Minibinder variants against a DUF3906 domain-containing protein

The target was a DUF3906 domain-containing protein from Bacillaceae, and the sequence used may represent a single domain of it. The site comprised a stretch of β-sheet and nearby loops, including a C-terminal tail of aromatic and acidic residues.

Target sequence: MKKKKQYEVTFILNNGEIGHLIEASSLVRARDKIKKHFVDDLNSPVIAITDDLVIIKQNIQYFKVKEYDFFEE

Starting minibinder, 92 residues: SPNVKDYKLEKGVTVRIEKVEDGYIATLKLFKEAGSPFTDEEVERLRRQAVRKLVRFVKKQIPGTRVRIRELTWIRIGGIFLLELIAQVRPQ

Predicted starting complex, target first:
Amino acid sequence: MKKKKQYEVTFILNNGEIGHLIEASSLVRARDKIKKHFVDDLNSPVIAITDDLVIIKQNIQYFKVKEYDFFEE
Amino acid sequence: SPNVKDYKLEKGVTVRIEKVEDGYIATLKLFKEAGSPFTDEEVERLRRQAVRKLVRFVKKQIPGTRVRIRELTWIRIGGIFLLELIAQVRPQ
């Protein structure tokens, strides 16, 4: 059974940045989850990140993914 | 609502603790404004501090609990930084 880890995705926008936490089994898997929004849904001008946060694809220059580490007590 | 308590930890930092069926949901919101754009180092520090502040505050208000971060979303645009952090809080 693969253990899920948390990754922080940072979208670099024209005038700012948005960071968001996602779950994936690896860095490559986390990257691919985000990549699918651009490759698989070419006709959509937006990416819905959460129920109340939507990003306009035209405003994204690039994105980064890194492993997120936090305390659980 | 009798199940919801709101706290102001400091200027621009609030916590809401909501009692739910199997524990609590704790939400920290952070707003910071500066005269110049936030640097990467400042953003990293603010994110880490937000997590630390929420965990420490919850454990002080509700001793004997375990805090698990479920959502972390932040926005940096120029001299404005916004962050929302949502955690599950359960008895140990």

None of these binders was made or assayed; all structures and binding outcomes were computed.

In the starting model, strand 4 of the binder lay alongside a target strand, with backbone hydrogen bonds joining binder L72, W74 and R76 to target L21, G19 and E17, respectively. From helix 1, binder R47 formed a salt bridge with target E8. Each mutant was made from the best design so far and compared with it, and all substitutions were in the binder.

1. With L72M, the target was predicted to be held about equally tightly. The leucine on strand 4 had paired with the backbone of target L21 and rested against target L21 and Y68. Methionine, which is longer and more flexible, did the same and also reached target F70. That added reach brought no clear benefit, and the starting design was retained.

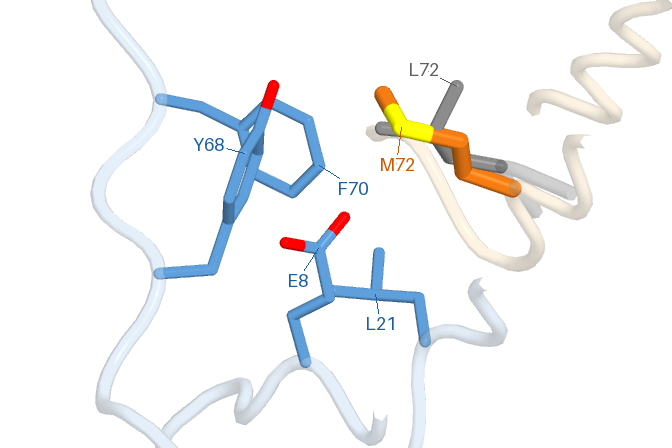
Close-up of L72M, with the old side chain in gray, the new one in orange and target E8, L21, Y68 and F70 in blue. The close-ups each come from a single predicted structure, whose polar contacts are dashed; the discussion ignores those that don't recur across predictions.

2. Binding was modelled for E44K+R68H, which neither helped nor hurt appreciably. Position 44, on helix 1, had no lasting contact with the target as either glutamate or lysine. On strand 4, R68 had only grazed target E72, and histidine made no stable contact. Neither side chain seemed to contribute much in this design, and the pair was not kept.

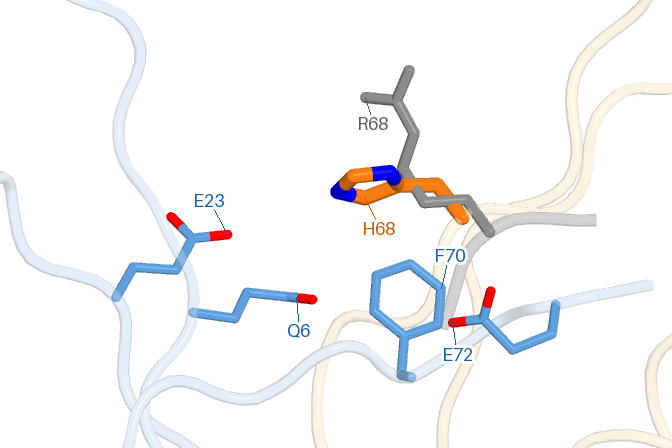
Close-up of R68H with target Q6, E23, F70 and E72.

3. Between the best design so far and the V67L mutant, neither was clearly the better predicted binder. The valine on strand 4 had brushed target E72 and E73, whereas the leucine made a backbone hydrogen bond to target E72. A bond at the end of a probably mobile tail may be worth little, and valine stayed.

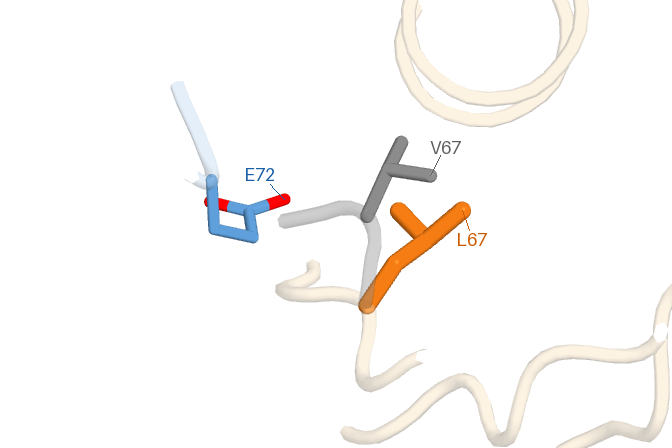
Close-up of V67L with target E72.

4. Were W74V adopted, the target would be expected to be held far more weakly. The tryptophan on strand 4 had lain across target E8, T10, E17 and G19, hydrogen bonding to E8 and pairing with the backbone of G19. Glycine has no side chain, so it leaves room on a sheet for a broad ring. Valine was probably too small to cover this patch, although the mutant could not be placed reliably on the target. It was rejected.

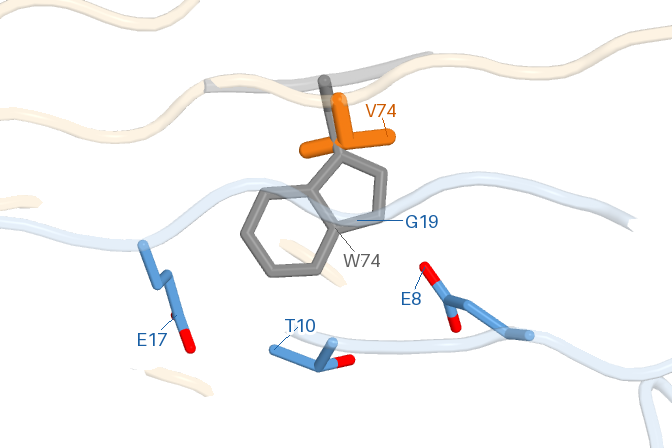
Close-up of W74V with target E8, T10, E17 and G19.

5. When binding was computed for R66V, the substitution made little difference. A glancing contact between this strand 4 residue and target E72 gave way to an equally faint one with target E73, while binder I75 gained contact with target L53. The arginine's charge apparently did little for binding despite the acidic tail nearby. The starting design remained in place.

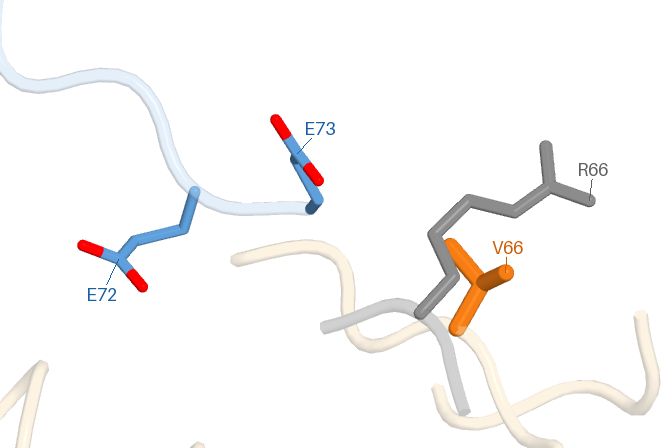
Close-up of R66V with target E72 and E73.

6. Of the best design so far and the W74Q mutant, the former was the better predicted binder. Glutamine preserved the backbone pairing and packing with target G19, but lost the hydrogen bond to target E8 and the packing against E8, T10 and E17. This suggested that strand pairing could not make up for the surface covered by the ring. Tryptophan was retained.

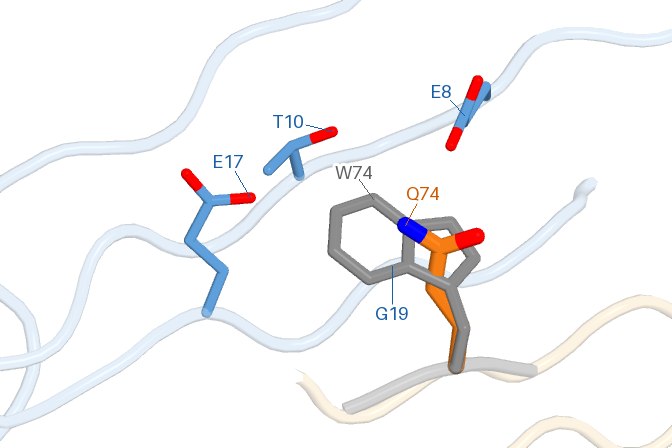
Close-up of W74Q with target E8, T10, E17 and G19.

7. Adopting T73F+I75Y was predicted to loosen the hold on the target. On strand 4, T73 had hydrogen bonded to target H20, and I75 had leaned on target I18. Phenylalanine lacks threonine's hydroxyl, and the new rings might have crowded this face of the paired strands. The model gave no trustworthy arrangement of the complex, however, and neither substitution was tried alone. Both were dropped.

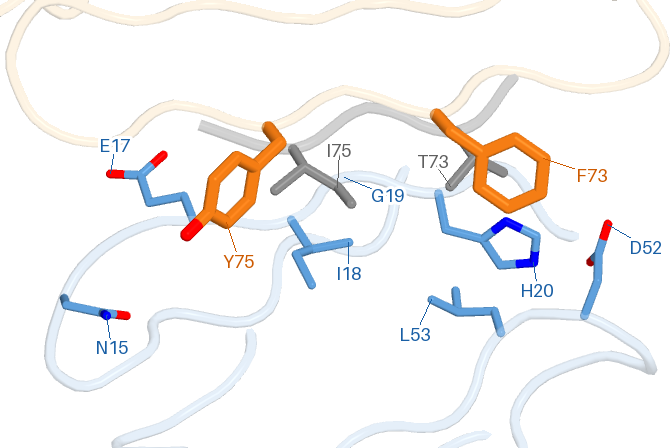
Close-up of T73F+I75Y with target N15, E17, I18, G19, H20, D52 and L53.

8. Binding was evaluated for I69V+R76Y, which hurt it in the prediction. Binder I69 had made a backbone hydrogen bond to target Q6, while R76, further along strand 4, had both paired with target E17 and formed a salt bridge to it. Tyrosine cannot supply that positive charge, which was a plausible cause. The mutant's placement was uncertain, though, and a cost from the smaller valine could not be excluded. The pair was set aside.

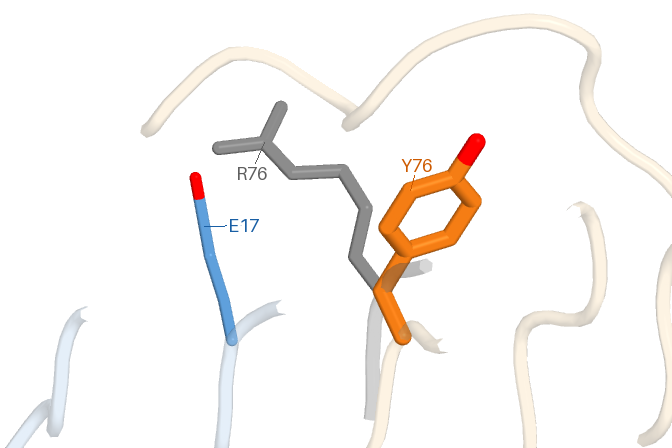
Close-up of R76Y with target E17.

9. Neither the best design so far nor the Q88E mutant stood out as the better binder in the calculation. Position 88, on strand 5, had no persistent contact with the target before or after gaining a negative charge, which probably explained the tolerance. Binder I75 again picked up target L53 without evident benefit, and the substitution was not carried forward.

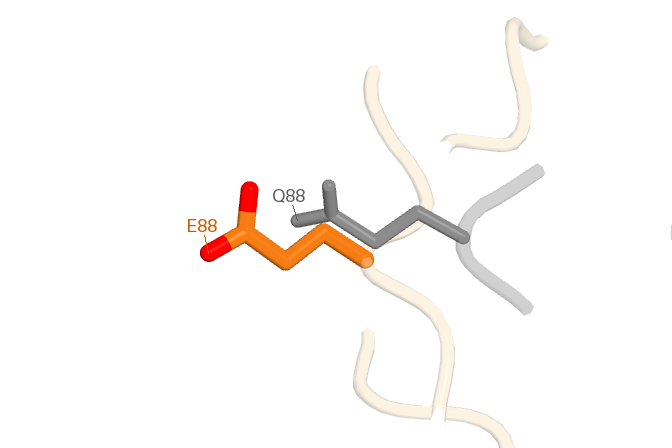
Close-up of Q88E, with no target residue near enough to be drawn.

10. With R47K, the target was predicted to be held more tightly. Like the arginine, the lysine on helix 1 formed a salt bridge with target E8 and sat near the like charge of target K66. Elsewhere, binder E44 came close to the similarly negative target E8, and binder I75 met target L53, a contact already seen in neutral mutants. These contacts did not explain the gain. The R47K mutant became the best design so far.

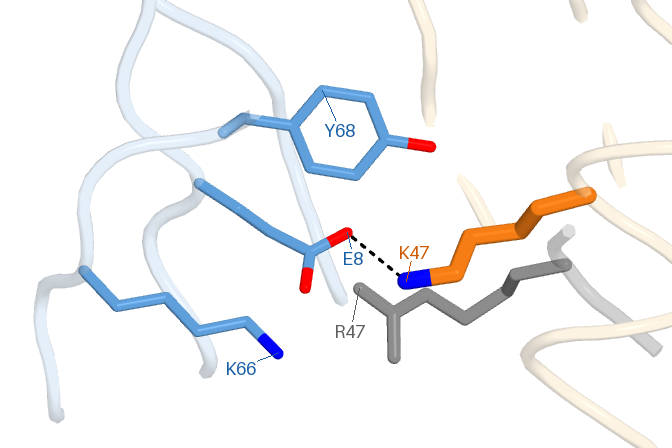
Close-up of R47K with target E8, K66 and Y68.

11. Binding was modelled for W74F, which weakened it. Phenylalanine still covered target E17 and G19 and kept the backbone pairing, but it no longer lay against target E8 or T10, and it has no ring NH to donate to E8. Binder R76 gained packing with target E17, while binder I75 left target L53. Aromatic character alone appeared insufficient, so tryptophan stayed.

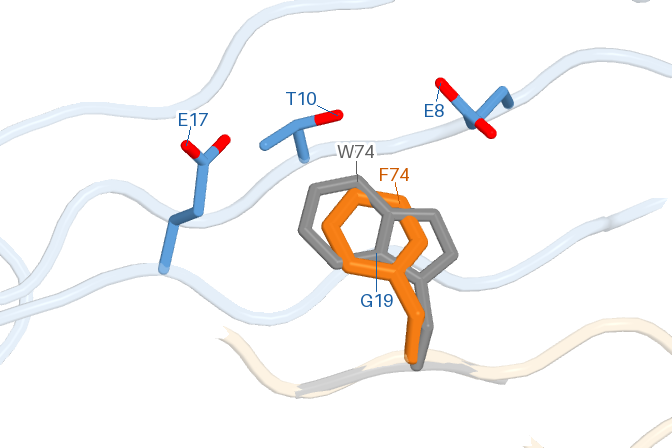
Close-up of W74F with target E8, T10, E17 and G19.

12. Between the best design so far, now carrying K47, and its L72M mutant, the prediction favored neither. Here the leucine packed only against target L21. Methionine kept that contact and the backbone pairing, and extended to target Y68. As in the starting design, touching more of the aromatic tail made no clear difference, and the single substitution was not kept.

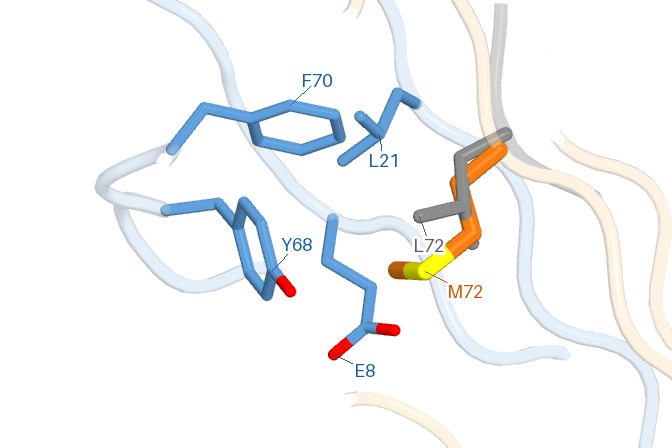
Close-up of L72M with target E8, L21, Y68 and F70.

13. With V51A+L72M adopted, the target was expected to be held far more tightly. On helix 1, V51 had touched target F70, whereas the smaller alanine lay against both F70 and F71. Binder M72 kept the pairing with target L21, packed against target E8, L21, Y68 and F70, and added a backbone hydrogen bond to target H20. Binder E44 and K47 both settled against target Y68, with E44 also hydrogen bonding to it, although binder I75 lost target L53. Trimming position 51 may have let the aromatic tail fit more closely between helix 1 and strand 4. Since L72M alone had been neutral, the gain appeared to require V51A, but whether it also required methionine was not tested. This mutant became the best design so far.

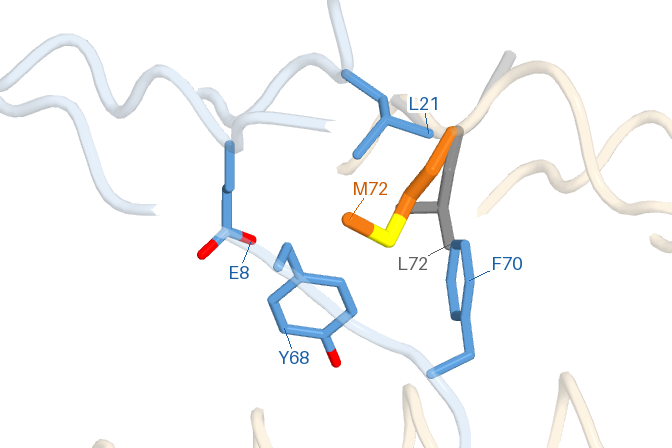
Close-up of L72M, from V51A+L72M, with target E8, L21, Y68 and F70.

14. Binding was computed for I69V+W74N, and the pair reduced it. Valine preserved the contacts that I69 made in this design, a backbone hydrogen bond to target Q6 and packing against target F70. Asparagine kept the hydrogen bond to target E8 and the contacts with target G19, but gave up the packing against target E8, T10, E17 and I18. Lost coverage would fit the other results at position 74, although this mutant did not separate its substitutions. Neither was kept.

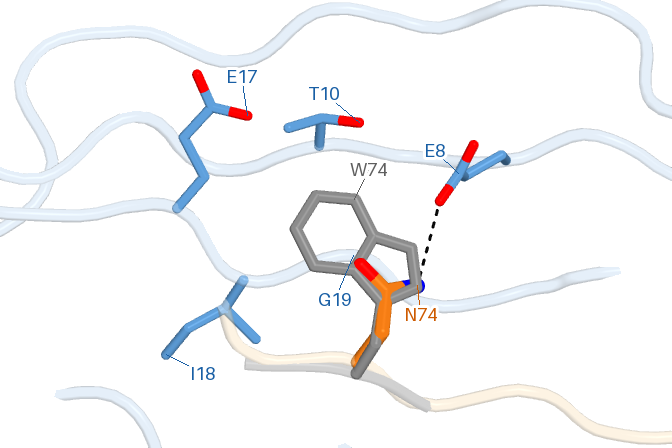
Close-up of W74N with target E8, T10, E17, I18 and G19.

15. Of the best design so far and the I69S mutant, the former was by far the better predicted binder. Serine hydrogen bonded to target Q6 and touched target F70 and F71, and binder R66 and E71 gained contacts with target E73 and H20, respectively. However, binder R48 lost its hydrogen bond to the backbone of target E72, binder R52 parted from target F71, and binder M72 from target E8. The hydrophobic bulk of isoleucine may have seated the tail against helix 1 in a way that a small polar residue could not. Isoleucine was retained.

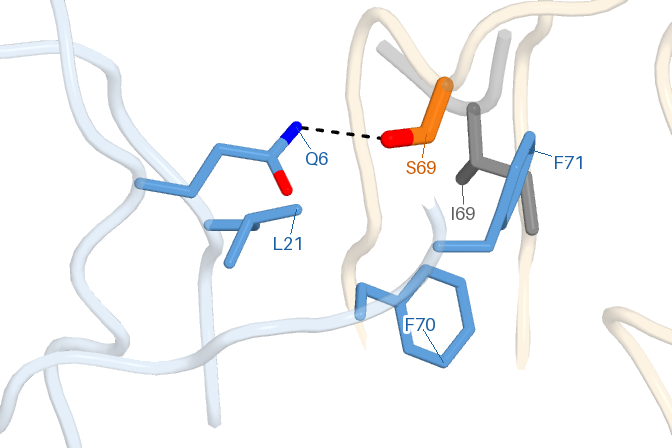
Close-up of I69S with target Q6, L21, F70 and F71.

16. Were R70Y+I75R adopted, the predicted hold on the target would be weaker. On strand 4, R70 had formed a salt bridge with target E23, whereas tyrosine only skimmed target Q6 and L21, and binder R68 took over the bridge. Arginine at position 75 still lay against target I18, but brought a charge beside that hydrophobic residue. Binder M72 and T73 both lost their hydrogen bonds to target H20, suggesting a poorer fit between the strands. The cost could not be assigned to either substitution, and both were dropped.

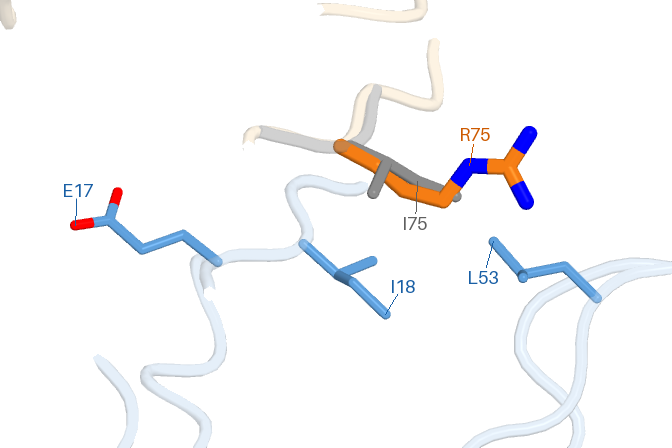
Close-up of I75R with target E17, I18 and L53.

17. Binding was modelled for K47G, which hurt it severely. The lysine had formed a salt bridge with target E8 and lain against target Y68, while glycine made no lasting contact. Binder E44 also lost its hydrogen bond and packing with target Y68, and binder R48 its bond to the backbone of target D69. Removing the side chain probably loosened this whole cluster, and glycine may also have destabilized helix 1. Lysine stayed.

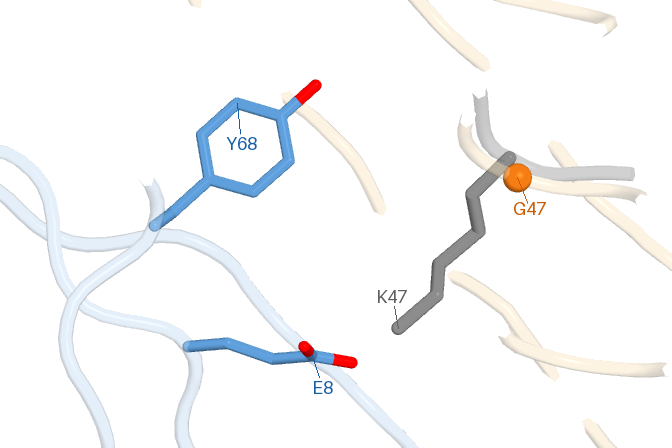
Close-up of K47G with target E8 and Y68.

The best design overall was mutant 13, which differed from the start by R47K+V51A+L72M. It was predicted to bind far better than the starting design, and its interface was modelled with confidence.

Final sequence: SPNVKDYKLEKGVTVRIEKVEDGYIATLKLFKEAGSPFTDEEVERLKRQAARKLVRFVKKQIPGTRVRIREMTWIRIGGIFLLELIAQVRPQ

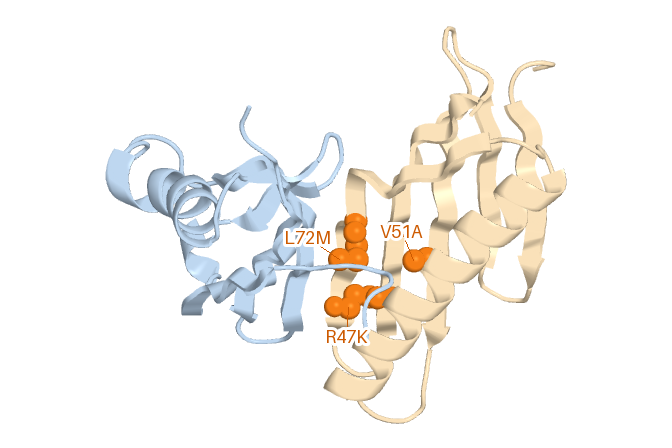
The whole final complex, with the target in pale blue, the binder in pale orange and the side chains changed by R47K+V51A+L72M as orange spheres.

Against this target, the predictions favored a binder that paired a strand with the sheet and also engaged the aromatic tail. On strand 4, positions 72, 74 and 76 supplied the backbone pairing. Tryptophan was preferred at 74, probably because it both covered the patch around target G19 and hydrogen bonded to target E8. The favored strand also had a bulky hydrophobic isoleucine at 69 against target F70. Arginines at 70 and 76 faced target E23 and E17, threonine at 73 bonded to target H20, and isoleucine at 75 met target I18, though support for these last choices came only from paired substitutions.

On helix 1, the predictions favored lysine over arginine at 47, beside target E8 and Y68, and a small alanine at 51 against target F70 and F71, accompanied by methionine at 72 on the strand. The changes tried at binder positions 44, 66, 67, 68 and 88 mattered little in the starting design, although E44 later joined the interface. The predictions argued against smaller residues at 74, serine at 69, glycine at 47, aromatic rings at 73 and 75 together, and the pairs that replaced binder R70 or R76 with tyrosine.